Client: My target is a DUF4176 domain-containing protein, or possibly one domain of it, and my binder is a nanobody.

The target sequence is: MNNKKLLPLGSIIYLQEGTQKLMIVGRGVIFDDEETGEQVFADYMGVLYPLGLQTESTIFFQHENIDKVVFEGYSDEEEDRFLEIYNTWTKTLTVPRKVIK

The starting nanobody is: QVQLQESGGGLVQPGGSLRLSCAASGFTFSKFDMYWVRQAPEKGLEWVSTIKAKDGTTYYKDSVKGRFTVSRDNAKNTLYLQMNSLKPEDAAQYYCAKIQSIYYALFGTLIERMYRGQGTQVTVSS

Structure prediction before any mutation:
Amino acid sequence: MNNKKLLPLGSIIYLQEGTQKLMIVGRGVIFDDEETGEQVFADYMGVLYPLGLQTESTIFFQHENIDKVVFEGYSDEEEDRFLEIYNTWTKTLTVPRKVIK
Amino acid sequence: QVQLQESGGGLVQPGGSLRLSCAASGFTFSKFDMYWVRQAPEKGLEWVSTIKAKDGTTYYKDSVKGRFTVSRDNAKNTLYLQMNSLKPEDAAQYYCAKIQSIYYALFGTLIERMYRGQGTQVTVSS
């Protein structure tokens, strides 16, 4: 069982394979894997910093794909409650995590 | 990265025929439903046809039924639209499309995004 501390929305990070910063704009997403066509899960949905949301610029990744945290986003009591619910909910997932190198 | 490229448009007289093609890459083409949509001047984007990945079932907008036929060649990663008996109201920029669904399961929110190419122009004039 994997209890990890997700980064807040608005966090800015580098991926292990990436040289551009991403901003986290979504968390806990299910989408169709473009290679298999099956539903998969990702911890994060990011956009290119500082461009923001653009068509085809959204990047899905897992917490373990993060290389460096440049800025940790805003967090308060609502964030703490979200993380508790998220960690409990992920134990019930039947959708596989997207494998990213 | 999803890439779609339409071709085969052109100028045709009323009653004529055209065959549009769409080359697809960046995803496993055979696993995804594909769509044709079009946009005429002063109109919004309009759905034309769907072909399902699972069983090849096709669906058409009422105004094109019997005249248009959508098909796919999964070996060539290519989607087709055969357009017969063309009418002036069929003139438009035609796009092939793929839809991505993003589901925020914790909150039950579904978001859909459309990928399409630059399109190919179909002009019908006497």

What does the site look like?

Consultant: It spans the target's strands around Val29, Ile30 and Phe60, an acidic loop around Glu34, and a helix bearing Phe82 and Trp89. The nanobody's CDR1 loop meets the acidic loop, while CDR3 covers the strands and helix. Numbering is sequential along each chain, not by an antibody scheme. All structures, and all verdicts on whether binding rises, falls or holds, are computed rather than measured.

Client: The binder's Ala105 rests against target Ile30 and Trp89. Does the Ala105Ser variant weaken or strengthen the association?

Consultant: It is predicted to weaken it, and no reliable pose emerges. A hydroxyl is probably unwelcome between these nonpolar side chains. The starting design remains the current lead.

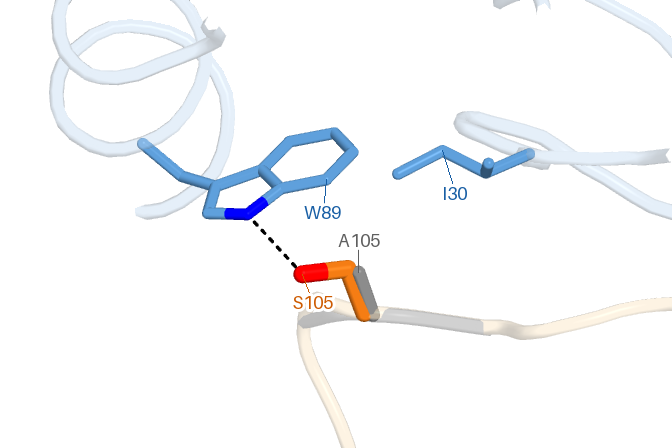
Ala105Ser beside target Ile30 and Trp89, with the old side chain gray, the new one orange and target residues blue. These views use one predicted model apiece and draw its polar contacts as dashes; the text follows the consensus of the predictions, so the two can differ.

Client: The binder's Tyr104 contacts target Val29. Does Tyr104Phe make the association less stable?

Consultant: No, the modelled association becomes more stable. Phe104 keeps target Val29, and both it and binder Ile102 now reach target Met45. Shedding the hydroxyl likely lets the ring settle into this hydrophobic patch. This candidate becomes the current lead.

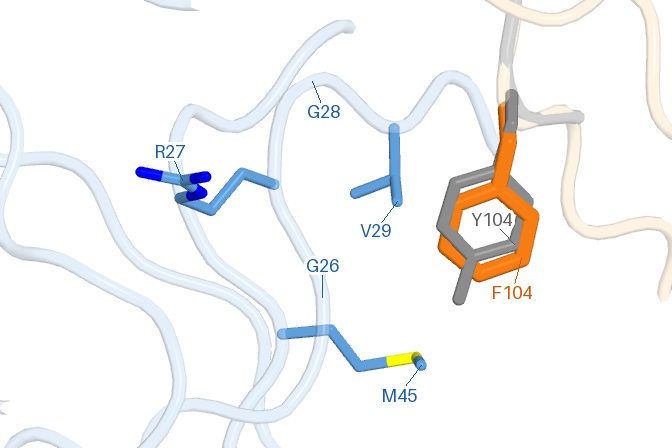
Tyr104Phe with target Gly26, Arg27, Gly28, Val29 and Met45.

Client: The binder's Phe107 leans on target Phe82. What consequence does Phe107Asp have for binding?

Consultant: Predicted binding becomes far weaker, so the lead stays. The complex cannot be placed with confidence. A carboxylate may be costly beside the helix's oily face, where it would lose contact with water.

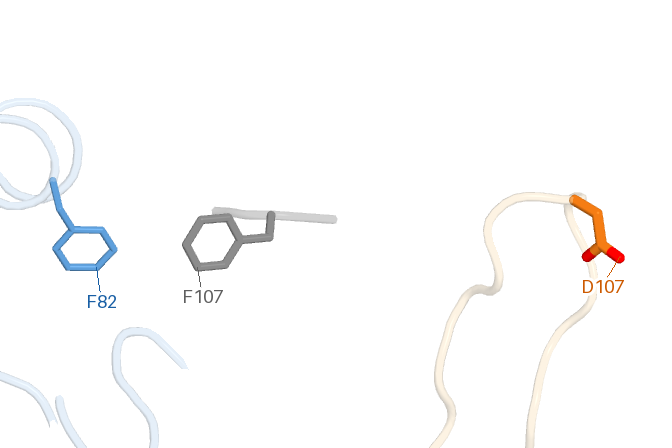
Phe107Asp laid onto the current lead's pose, near target Phe82.

Client: The binder's Ser101 only grazes target Ile30, Phe31 and Asp32. True or false: Ser101Leu would boost affinity.

Consultant: False; computed affinity stays about level, and the lead is unchanged. Leucine skims the same residues, apparently with little to grip. Binder Phe27 picks up target Glu34, and binder Gln100 target Phe60, without evident benefit.

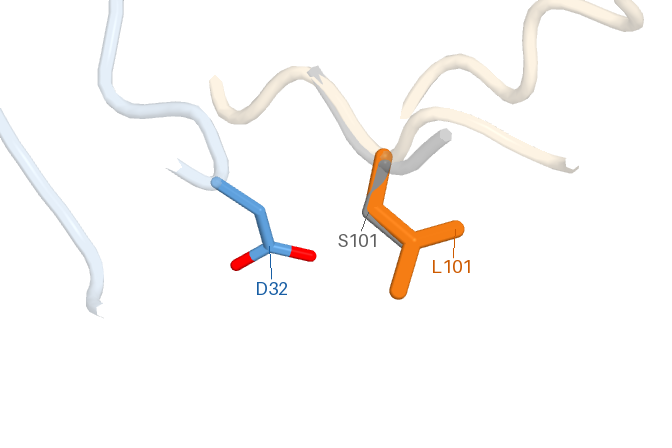
Ser101Leu near target Asp32.

Client: Binder Gly26 brushes target Glu34, binder Phe32 lies against target Asp32, Glu34 and Gly37, and binder Phe107 meets target Phe82. Does Gly26Tyr + Phe32His + Phe107Trp weaken or strengthen the association?

Consultant: It weakens it in the prediction, so none is kept. There is no trustworthy pose to inspect. Histidine might cover the target loop less well, or the larger rings might crowd their neighbours, but the blame cannot be assigned.

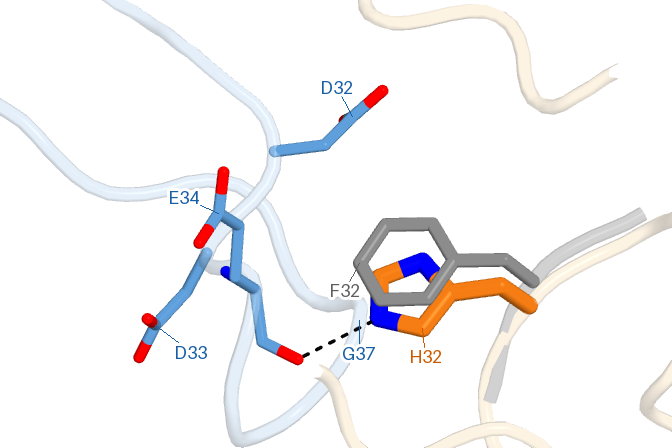
Phe32His with target Asp32, Asp33, Glu34 and Gly37.

Client: Back at binder Ser101, on the fringe of target Ile30 to Asp32, does Ser101Ala make the association less stable?

Consultant: No, predicted stability is about the same, and serine stays. Alanine is equally peripheral, though binder Phe27 again gains target Glu34. The serine hydroxyl seems to contribute little.

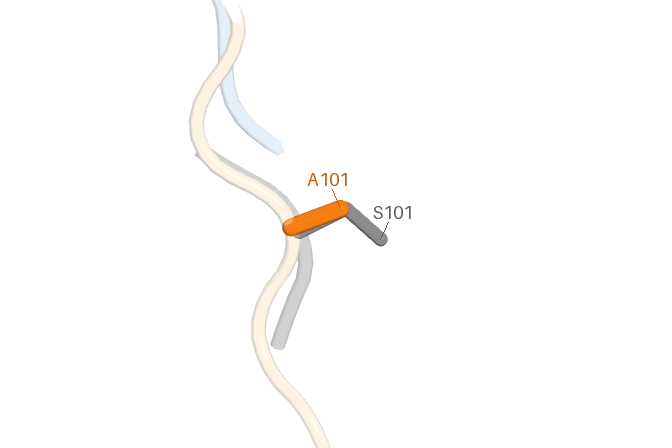
Ser101Ala, with no target residue close enough to draw.

Client: The binder's Tyr103 sits against target Ile30, and their backbones are hydrogen-bonded. What does Tyr103Met do to binding?

Consultant: Essentially nothing in the prediction, so the lead keeps tyrosine. Methionine preserves both interactions, and binder Ala105 gains a backbone hydrogen bond with target Gly28. Position 103 probably works largely through its main chain, which either residue supplies.

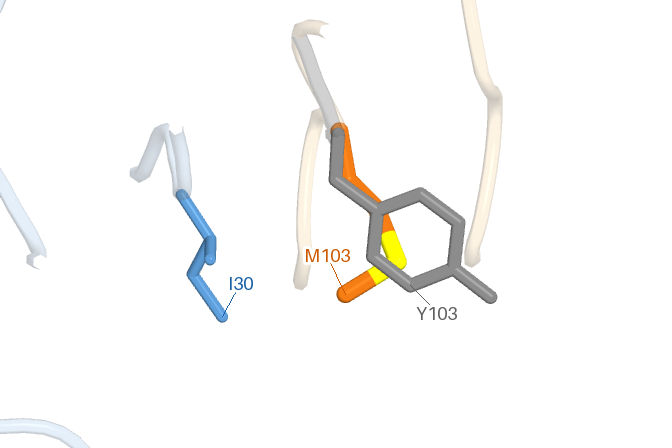
Tyr103Met beside target Ile30.

Client: In the current lead, binder Ala105 contacts target Trp89. True or false: Ala105Pro would boost affinity.

Consultant: True, predicted affinity goes up, and this becomes the current lead. Proline touches target Ile30 as well as Trp89, and binder Lys98 forms a salt bridge with target Glu34. The compact nonpolar ring plausibly fills the gap while stiffening CDR3.

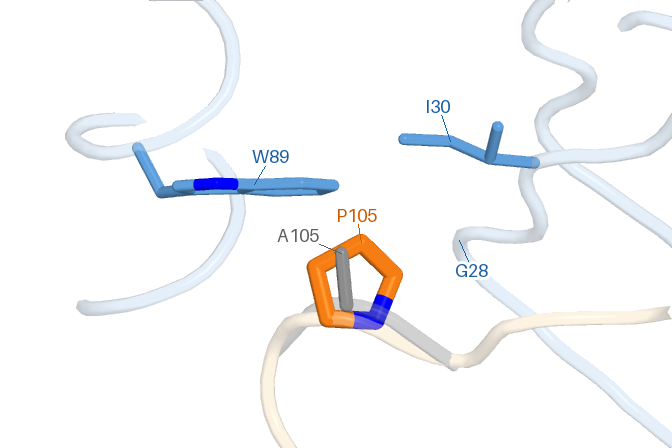
Ala105Pro among target Gly28, Ile30 and Trp89.

Client: Binder Ser101 skims target Ile30 to Asp32, binder Thr109 has no lasting contact, and binder Arg113 touches and hydrogen-bonds to target Thr58. Does Ser101Arg + Thr109Ile + Arg113Leu weaken or strengthen the association?

Consultant: It strengthens it, as modelled, and all three enter the lead. Arg101 remains marginal and Ile109 has no steady partner. Leu113 lies against target Thr58 without the hydrogen bond, and binder Lys98 loses its salt bridge. These contacts don't explain the gain, and no single mutation can take the credit.

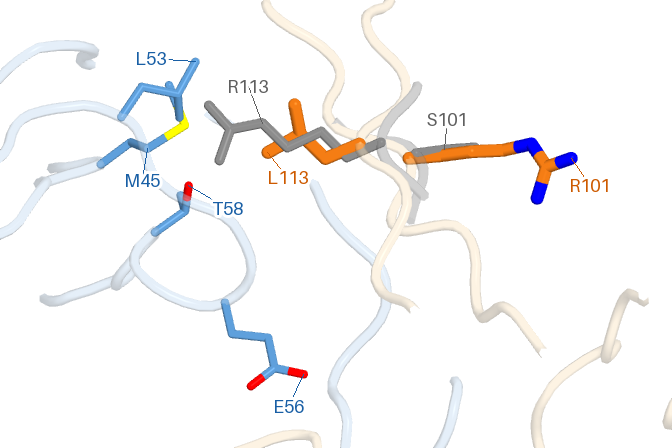
Ser101Arg and Arg113Leu with target Met45, Leu53, Glu56 and Thr58.

Client: Binder Tyr103 pairs with target Ile30, binder Pro105 contacts target Ile30 and Trp89, and binder Leu106 nestles against target Phe82, Tyr86 and Trp89. Does Tyr103Leu + Pro105Phe + Leu106Trp make the association less stable?

Consultant: Yes, it is predicted to be far less stable, so the lead stands. Leu103 keeps tyrosine's interactions. Phe105 leaves target Ile30, bonds to the backbone of target Gly28 and spreads over the helix, while Trp106 touches only target Phe82 and Ile85. Binder Phe104 loses target Gly26, and binder Phe107 loses target Phe82. Together, the bigger rings may displace their neighbours.

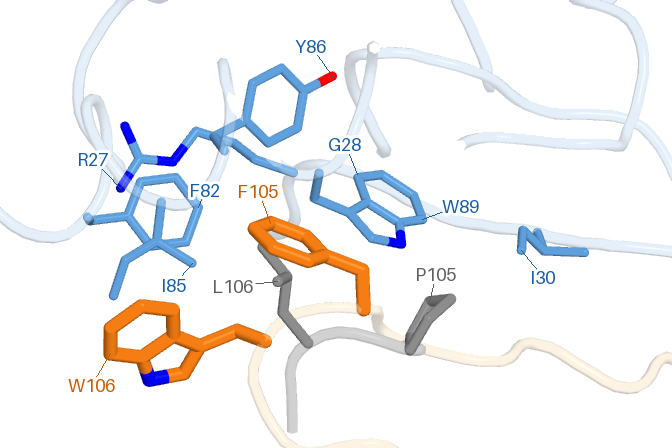
Pro105Phe and Leu106Trp with target Gly28, Ile30, Phe82, Ile85, Tyr86 and Trp89.

Client: Binder Thr57, in CDR2, makes no steady contact; binder Leu106 meets target Phe82, Tyr86 and Trp89, and binder Leu113 meets target Thr58. What consequence does Thr57Lys + Leu106Phe + Leu113Arg have?

Consultant: None to speak of; computed binding is about unchanged, and the candidate is set aside. Lys57 stays unengaged, Phe106 adds target Ile85, and Arg113 shifts to target Glu56. Target Glu34 regains its salt bridge with binder Lys98 but loses binder Phe27, while binder Phe104 reaches target Arg27. Gains and losses may cancel.

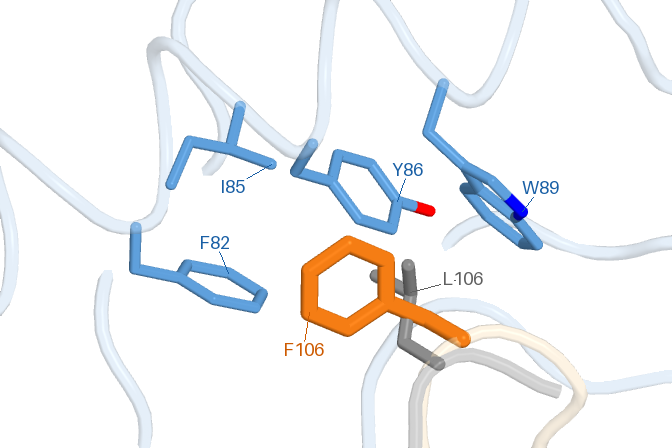
Leu106Phe against target Phe82, Ile85, Tyr86 and Trp89.

Client: The binder's Phe32 covers target Asp32, Glu34 and Gly37. True or false: Phe32Glu would boost affinity.

Consultant: False; predicted affinity falls sharply, and phenylalanine stays. The glutamate holds no lasting contact with the target. It gives up the ring's broad packing surface and is probably repelled by the acidic loop.

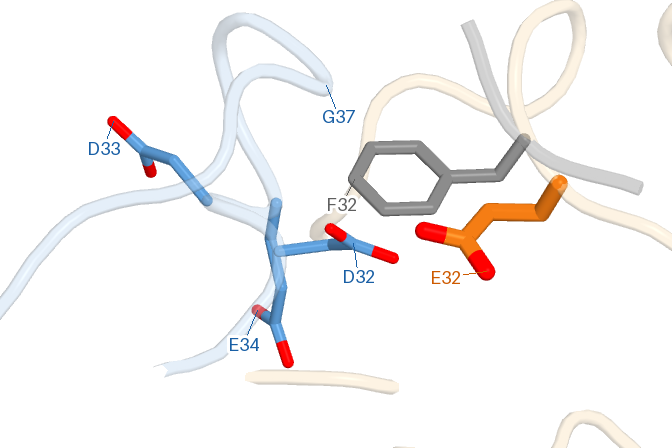
Phe32Glu beside target Asp32, Asp33, Glu34 and Gly37.

Client: Binder Phe107 still rests on target Phe82. Does Phe107Val weaken or strengthen the association?

Consultant: Neither, by the prediction, so the lead is retained. Valine has no persistent target contact, suggesting that the ring is dispensable. Aspartate's earlier penalty therefore more likely reflects its charge than the missing ring.

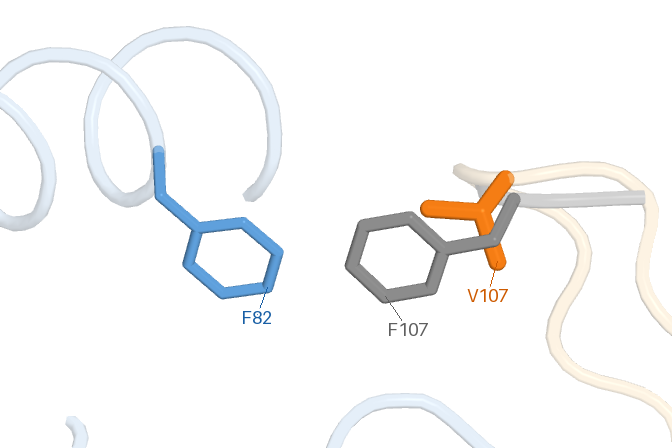
Phe107Val near target Phe82.

Client: The binder's Ile102 sits among target Val29, Met45 and Phe60. Does Ile102Leu make the association less stable?

Consultant: No, modelled stability is about the same, and isoleucine stays. Leucine touches the same residues, and binder Phe104 adds target Arg27. A branched aliphatic side chain of equal size seems to fit comparably.

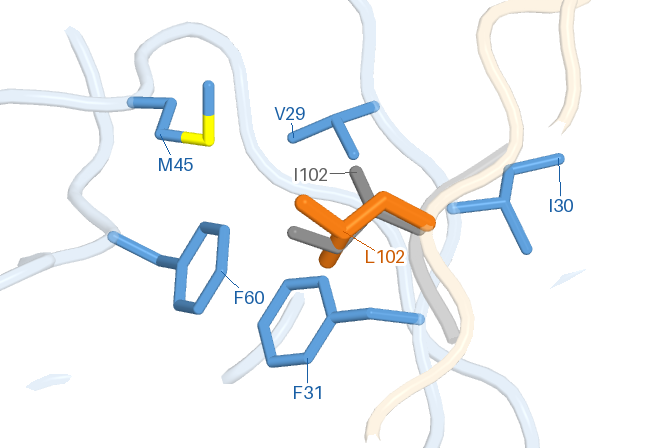
Ile102Leu with target Val29, Ile30, Phe31, Met45 and Phe60.

Client: The binder's Gln100 hydrogen-bonds to the backbone of target Asp32. What consequence does Gln100Leu have for binding?

Consultant: Predicted binding becomes stronger, making this the current lead. Leucine trades that bond for packing against target Phe60, and the backbone of binder Met114 gains a hydrogen bond to target Thr55. Covering an aromatic surface is probably worth more than a bond that water can replace.

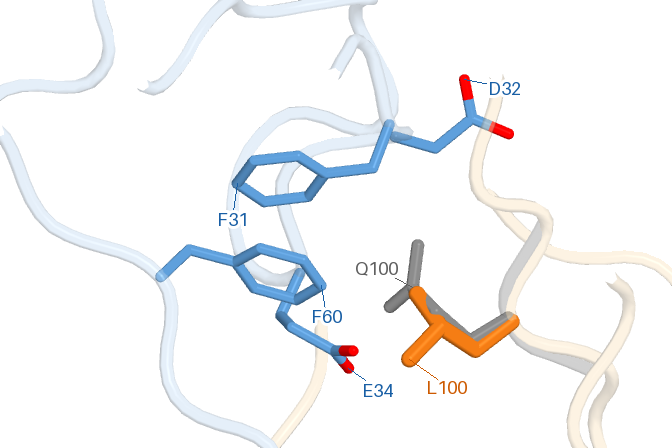
Gln100Leu with target Phe31, Asp32, Glu34 and Phe60.

Client: In this lead, binder Ile102 still touches target Val29, Met45 and Phe60. True or false: Ile102Met would boost affinity.

Consultant: False; computed affinity goes down, so it is not kept. Methionine has the same partners and binder Tyr115 adds target Glu56, so the contacts don't account for the loss. A flexible, unbranched chain may cost more to hold in place.

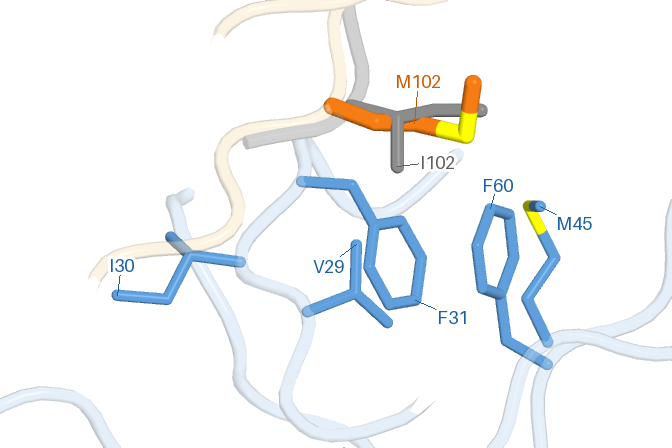
Ile102Met among target Val29, Met45 and Phe60.

Client: With binder Ile102 in that same patch, does Ile102Phe weaken or strengthen the association?

Consultant: It is expected to weaken it, and the lead holds. Phe102 keeps target Met45 and Phe60 but loses Val29. Binder Leu100 comes off target Phe60, and binder Met114 loses its bond to target Thr55, although binder Phe104 and Tyr115 gain target Arg27 and Glu56, respectively. The ring is likely too bulky for this spot.

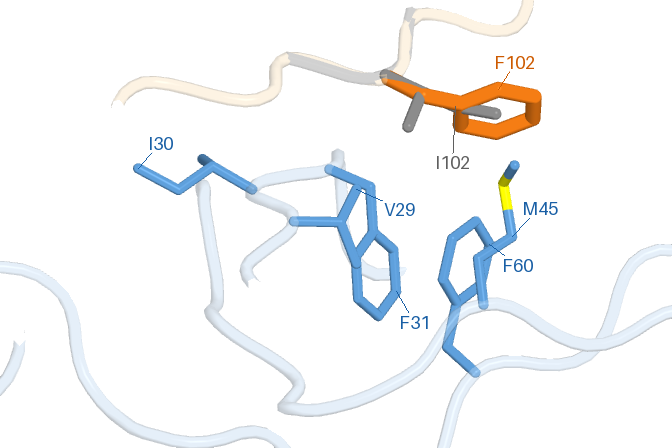
Ile102Phe among target Val29, Met45 and Phe60.

Client: Binder Tyr103 pairs with the backbone of target Ile30, binder Leu106 contacts target Phe82, Tyr86 and Trp89, and binder Tyr115 touches target Thr55. Does Tyr103Pro + Leu106Arg + Tyr115Ser make the association less stable?

Consultant: Yes, far less stable in the prediction, so none is adopted. No dependable pose is found. Proline lacks the amide hydrogen used in backbone pairing, arginine brings charge to a hydrophobic face, and serine offers less surface. Any of these could contribute.

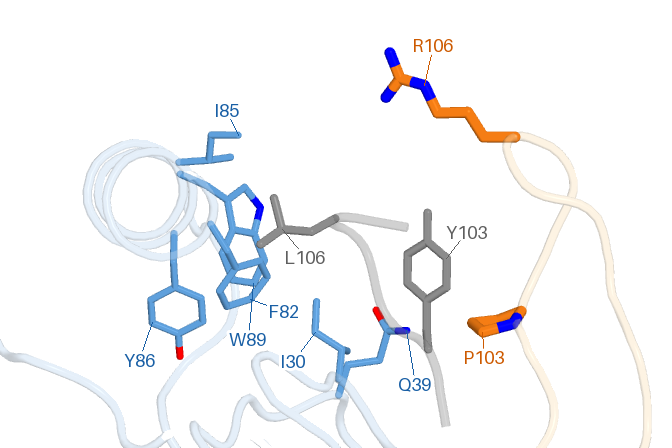
Leu106Arg and Tyr103Pro laid onto the current lead's pose, with target Ile30, Gln39, Phe82, Ile85, Tyr86 and Trp89.

Client: Which design comes out best overall?

Consultant: The one carrying Gln100Leu + Ser101Arg + Tyr104Phe + Ala105Pro + Thr109Ile + Arg113Leu. It is predicted to bind far better than the start, and its interface is modelled with confidence.

Its sequence is: QVQLQESGGGLVQPGGSLRLSCAASGFTFSKFDMYWVRQAPEKGLEWVSTIKAKDGTTYYKDSVKGRFTVSRDNAKNTLYLQMNSLKPEDAAQYYCAKILRIYFPLFGILIELMYRGQGTQVTVSS

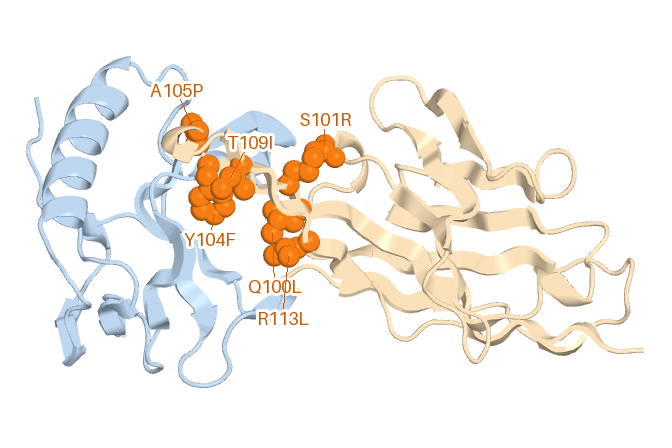
The final complex, with the target pale blue, the binder pale orange and side chains that differ from the start as orange spheres.

Client: What does this target want from a binder?

Consultant: The predictions favor a hydrophobic CDR3 with well-matched side chain sizes. Over target Val29, Met45 and Phe60, that means leucine at binder position 100, isoleucine or leucine at 102, and phenylalanine at 104. Binder position 103 pairs its backbone with target Ile30, using either tyrosine or methionine. Against the target helix, they favor proline at 105 and a nonpolar residue such as leucine at 106, with phenylalanine or valine alongside at 107. In CDR1, they favor keeping Phe32 on the target's acidic loop, where binder Thr28 also makes hydrogen bonds.

They disfavor acidic residues at binder positions 32 and 107, serine at 105, and methionine or phenylalanine at 102. Large rings at both 105 and 106, proline at 103 and arginine at 106 also look risky, though that evidence comes only from combined mutations.